# Mutations at the interface of a nanobody and a MerR-type domain

The target is an HTH merR-type domain-containing protein from Micrococcales. The site is largely helical, with small and nonpolar side chains set among charged ones.

Target: MVDVVDTTRTFSIGELARLAGVSVHTLRWYEAEGLFPRDVPRTSGGRRVYAHDSLAWLALLGRLRESGAPIALLREYAALVRAGSGNEAERLALLRAHERSLDAQIESLIACRQVIHDKAAGYQEALVARGLL

Starting nanobody: QVQLAESGGGLVQAGGSLRLSCAASGRTDSIIFEGWFRQAPGKERDFVAGIHVGDGDTYYADSVKGRFTITRDNYKNTLYLQMDSLKPEDTAVYYCKGLYYDASLDKYLSVWGQGTLVTVSS

Structure prediction before any mutation:
Amino acid sequence: MVDVVDTTRTFSIGELARLAGVSVHTLRWYEAEGLFPRDVPRTSGGRRVYAHDSLAWLALLGRLRESGAPIALLREYAALVRAGSGNEAERLALLRAHERSLDAQIESLIACRQVIHDKAAGYQEALVARGLL
Amino acid sequence: QVQLAESGGGLVQAGGSLRLSCAASGRTDSIIFEGWFRQAPGKERDFVAGIHVGDGDTYYADSVKGRFTITRDNYKNTLYLQMDSLKPEDTAVYYCKGLYYDASLDKYLSVWGQGTLVTVSS
């Protein structure tokens, strides 16, 4: 099923928080940290208005944060997006820096899992040898 | 802090060659990207070529592919741009840019050189 994107749709802060699965406090913190790709305009009554692509942006931020991306990296990434076209190689450098960090974590976890597997195999052999299995 | 200084600009005939250098100084071990940008009079600053310092991957604007070569000497912390088959439309001030992580500030920072003028006469 293909969803239709309405590029004129906007969100209130409460609506966006609900749809993105985050708190209103988190959205305010994102704005304060400079993590939005554009300034967040306000109505005449002072309420925040979020553009149609805000939900996709928050999904990206959520995945990057869940994977442990440092706030410093996310802040610079958002700043490069705000600056406009021509810095795509720089955006890629930041994302590859995070990919390398993730690759290192994955390799460490694989090594840890192997140590545990070897220990378990040793105990299983001992139990078999003693007739306890 | 990181500082960048360009050199090697000048006047050259169309079809000629120039080599630009960009020397990095200061805390250079945290640089993740270096690149060349250029600005012709009355125009915006445009990406020319970039290099990822860690893996050495290179990136080129379509207008310079096959004519320009970016390299980096990691020992000297110097970025180079070899410009061959130069055309009048390559005339611009060329800027070096670096992107690095400053651990004391916990920030990524960009730094620009002062620029070097390249003029290609027909």

Binding was not measured, and all structures and outcomes here are computed predictions. Numbering is sequential along each chain, without an antibody scheme. Mutations are always in the binder, and each variant is compared with the parent, the best design so far.

## CDR3 along target A72 to E90

With L99T, Y101F, D106G and Y108F, the binder is predicted to bind far less tightly. In the parent, CDR3 residues L99 and Y108 both rest on target E76 and L94, with Y108 also covering A72 and L73, while binder Y101 and D106 only graze the site. The variant has no reliable pose, so lost nonpolar contact at position 99 is only one possible cause.

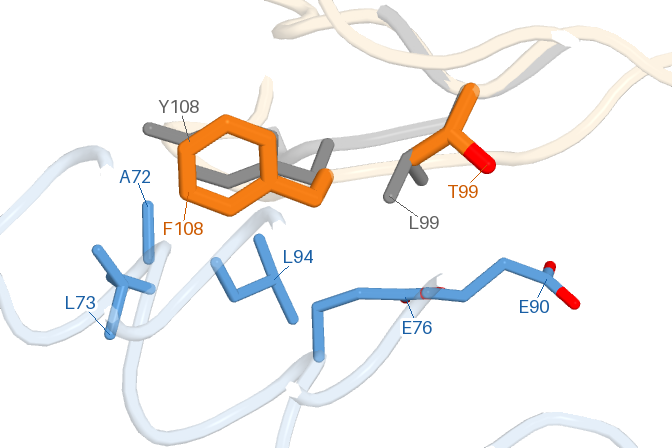
Y108F and L99T overlaid on the parent's pose near target A72, L73, E76, E90 and L94, with old side chains gray, new ones orange and target residues blue. These views use one predicted model apiece and draw its polar contacts as dashes; the discussion ignores those that don't recur across predictions.

Once K107A and S110T are adopted in CDR3, the modelled binder holds the target more tightly. Before and after, position 107 skims target A72 and position 110 skims E76 and E90, so the contacts do not explain the gain. Both mutations are carried forward.

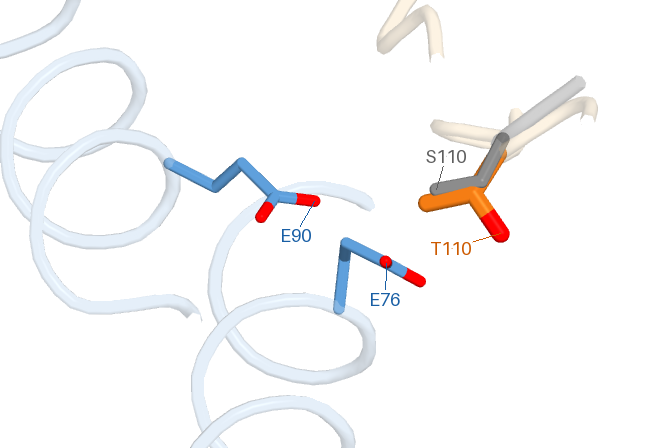
S110T beside target E76 and E90.

## CDR1 against target A89 to A93

It would seem that F33R with D106N leaves predicted affinity much lower. The parent's F33 ring, in CDR1, lies on target A89 and E90, whereas D106 is peripheral. No dependable pose emerges, perhaps because a flexible, charged arginine replaces the ring poorly.

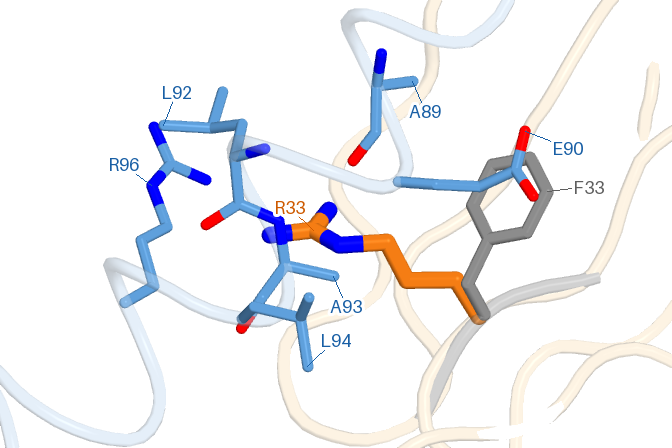
F33R overlaid on the parent's pose near target A89, E90 and A93.

A binder carrying I32V, F33S, Y59L and Y108F falls far short of the parent in predicted binding. Valine and serine shrink the side chains covering target A93, A89 and E90, and leucine cannot reproduce the hydrogen bond from CDR2 residue Y59 to target R96. These losses may add up, but the pose is too uncertain to tell.

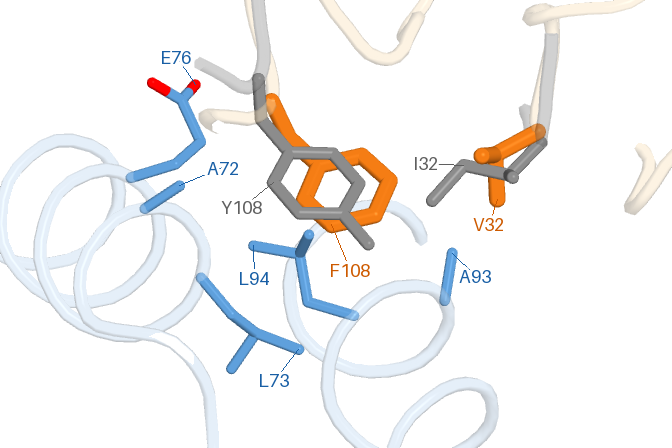
Y108F and I32V overlaid on the parent's pose near target A72, L73, E76, A93 and L94.

Following F33P, D57E, K97Q and D106S, binding is expected to be far weaker. The parent has salt bridges from CDR3 residue K97 to target E90 and from CDR2 residue D57 to target R96. Glutamine removes the first bridge's positive charge, glutamate lengthens the acid in the second, and proline replaces the F33 ring. Any of these could account for the unsettled pose.

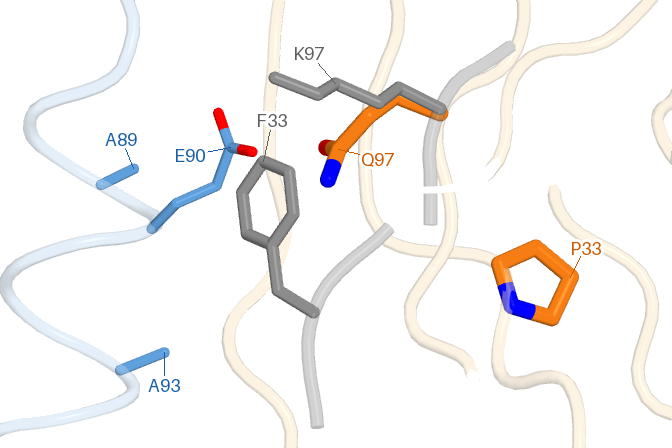
F33P and K97Q overlaid on the parent's pose near target A89, E90 and A93.

## CDR3 over target E76, E90 and L94

With L99F, D106Y, A107D and Y108S in place, the binder is computed to bind much more loosely and has no convincing pose. Serine is too small to span target A72, L73, E76 and L94 as Y108 does, and phenylalanine may crowd the space L99 fills against E76, E90 and L94.

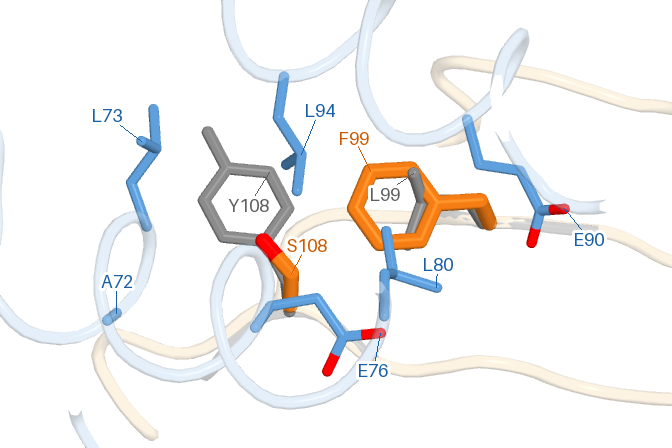
Y108S and L99F overlaid on the parent's pose near target A72, L73, E76, E90 and L94.

K97M with Y108F appears to leave predicted affinity far lower, with the pose unresolved. Methionine keeps roughly the reach of lysine but cannot form the salt bridge to target E90, while phenylalanine loses only a hydroxyl. The missing charge is the likelier cause, although it is not tested alone.

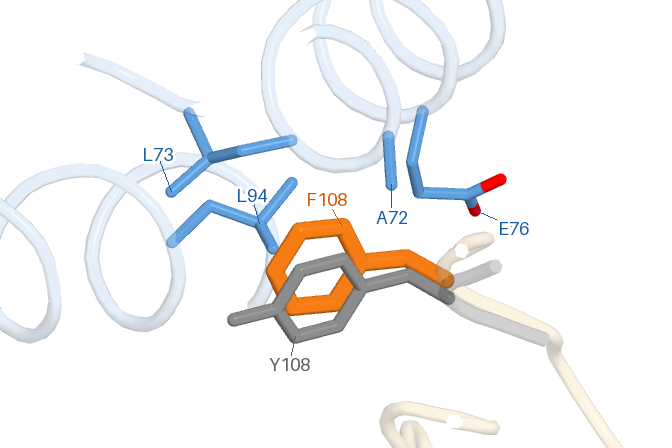
Y108F overlaid on the parent's pose near target A72, L73, E76 and L94.

The variant carrying D57N, Y59Q, L99F and Y108H greatly underperforms the parent in modelled binding. It neutralizes an acid paired with target R96, removes the ring lying on target A89 and L92, and reshapes both CDR3 side chains on target L94. Without a trustworthy pose, the effects cannot be separated.

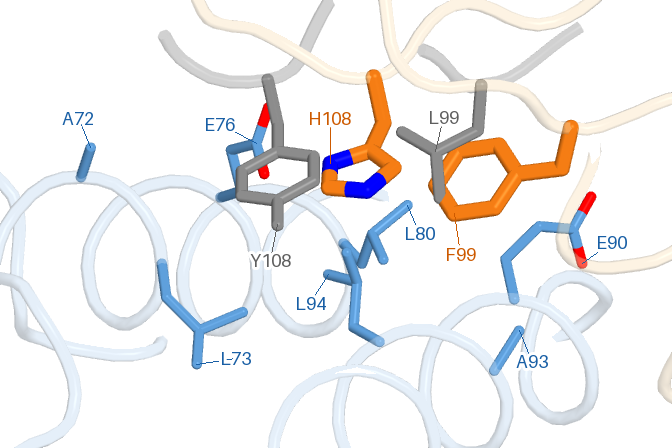
Y108H and L99F near target A72, L73, E76, E90 and L94.

## CDR2 and its neighbors around target A93

Following S30T, H52L, K97R and L99K, the binder is predicted to bind more tightly. In CDR2, L52 gives up the histidine's hydrogen bonds to target R96 and the A89 backbone but still lies against L92, A93 and R96, a surface that plausibly suits leucine. Binder R97 keeps the salt bridge to target E90, and K99 trades contact with L94 for bridges to E76 and E90.

Binder position 30 has no steady contact either way, and Y59 loses touch with target A89. All four mutations enter the parent, with none individually credited.

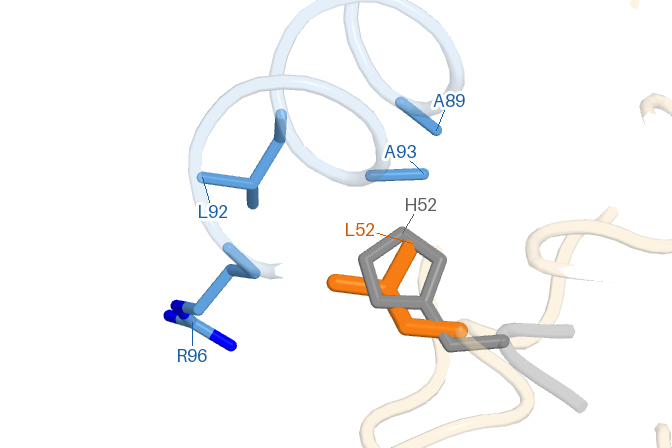
H52L beside target A89, L92, A93 and R96.

Once I32W and G54R are introduced, predicted binding is much looser and no credible pose remains. Tryptophan may be too bulky where I32 meets target A93 and L94. Binder G54 just brushes target R100, so arginine there could bring like charges together.

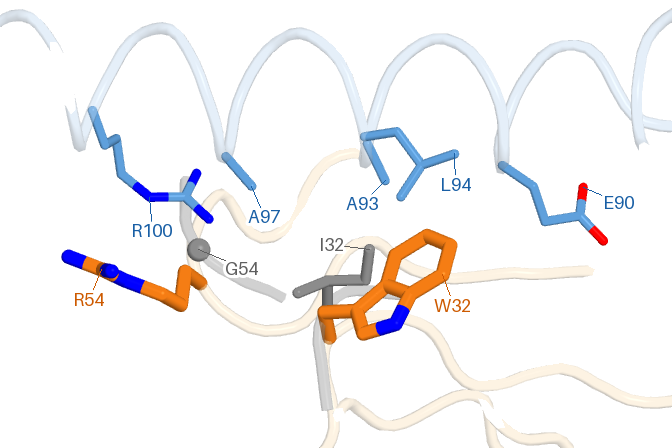
I32W and G54R near target A93, L94, A97 and R100.

It would seem that F33L, L52D, D106P and A107V leave computed affinity far lower. The pose is uncertain, but aspartate probably suits target L92 and A93 poorly, despite the nearby R96. The ring on target A89 and E90 is also lost, while positions 106 and 107 had only marginal contacts.

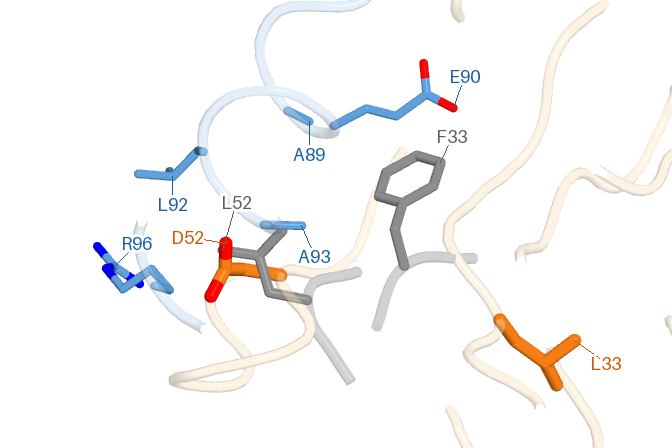
L52D and F33L overlaid on the parent's pose near target A89, E90, L92, A93 and R96.

## The patch around target L94

A binder carrying E34Q and K99L outperforms the parent in predicted binding. The restored leucine gives up the salt bridges to target E76 and E90 but still touches both and regains L94. Nonpolar contact may be worth more here than charge pairing. However, the CDR1 mutation E34Q could also contribute, even though neither side chain makes steady target contact. Both are kept.

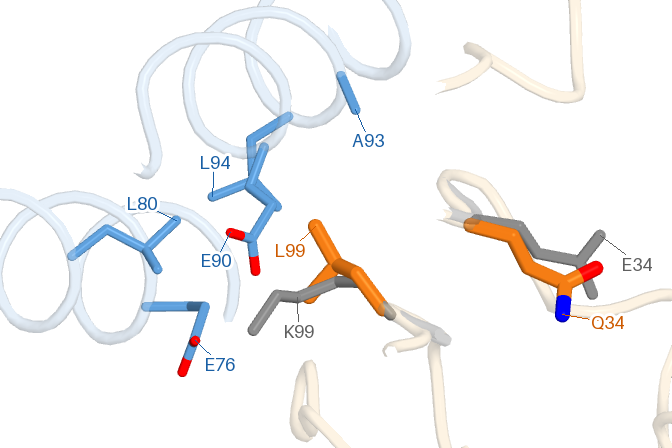
K99L and E34Q near target E76, E90 and L94.

With L52P and Y108W, the binder is expected to bind far less tightly and lacks a reliable pose. Proline may distort CDR2 where L52 meets target L92, A93 and R96, and tryptophan may overfill the space against target A72, L73, E76 and L94.

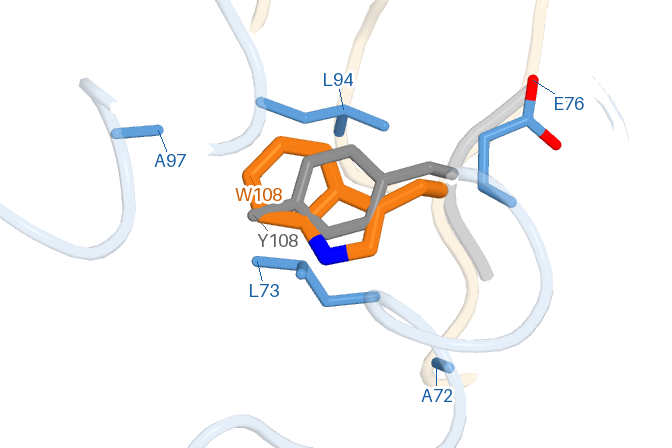
Y108W near target A72, L73, E76, L94 and A97.

After L52G and Y108F, the modelled binder holds the target more loosely. F108 retains the tyrosine's contacts, whereas G52 loses steady contact with target L92, A93 and R96, making the missing leucine the likelier cause. Binder F33 gains contact with target A93 and Y59 with A89, without offsetting the loss.

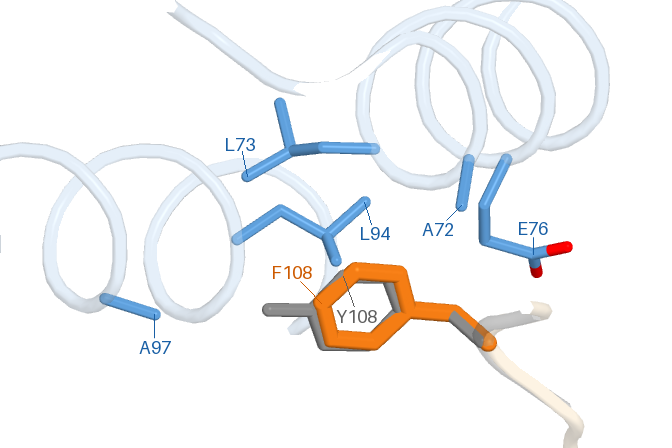
Y108F beside target A72, L73, E76, L94 and A97.

G54P, L99E, Y101K and A107T appear to leave predicted affinity much lower, with no clear pose. Glutamate at position 99 would face target E76 and E90, where repulsion is likely, and proline may strain CDR2 near target R100. Positions 101 and 107 only skim target A72 in the parent.

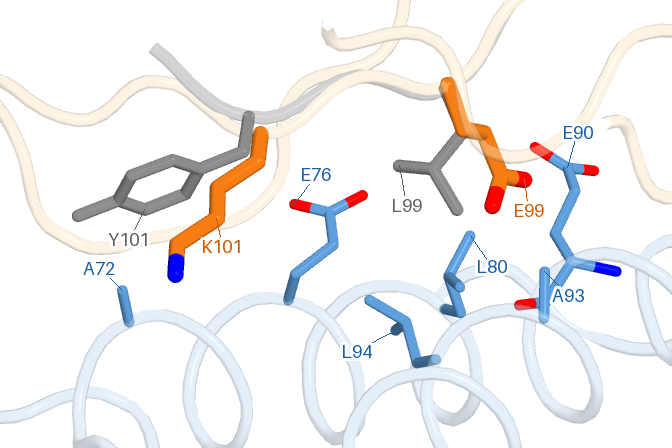
L99E and Y101K overlaid on the parent's pose near target A72, E76, E90 and L94.

## What the target favors

The best design carries S30T, E34Q, H52L, K97R, K107A and S110T. It is predicted to bind far better than the starting nanobody, with moderate confidence in its interface.

Final nanobody: QVQLAESGGGLVQAGGSLRLSCAASGRTDTIIFQGWFRQAPGKERDFVAGILVGDGDTYYADSVKGRFTITRDNYKNTLYLQMDSLKPEDTAVYYCRGLYYDASLDAYLTVWGQGTLVTVSS

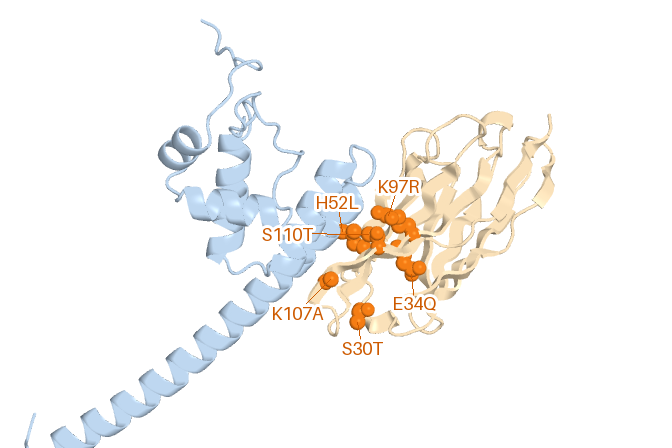
The final complex, with the target pale blue, the binder pale orange and side chains that differ from the start as orange spheres.

The predictions favor nonpolar packing flanked by charge pairs. Binder I32 and L99 supply medium aliphatic side chains against target L94, and L52 does so against L92 and A93. Aromatic rings at binder positions 33, 59 and 108 cover target A89 and E90, L92, and the A72, L73, E76 and L94 patch, respectively. A positive residue at binder position 97 pairs with target E90, while D55 and D57 pair with target R96.

The predictions argue against removing the ring at 33, neutralizing 97, placing glycine, proline or aspartate at 52, or putting an acid at 99. Extra bulk at 32, 99 or 108 also accompanies weaker modelled binding. Because every variant combines mutations, these preferences remain inferences.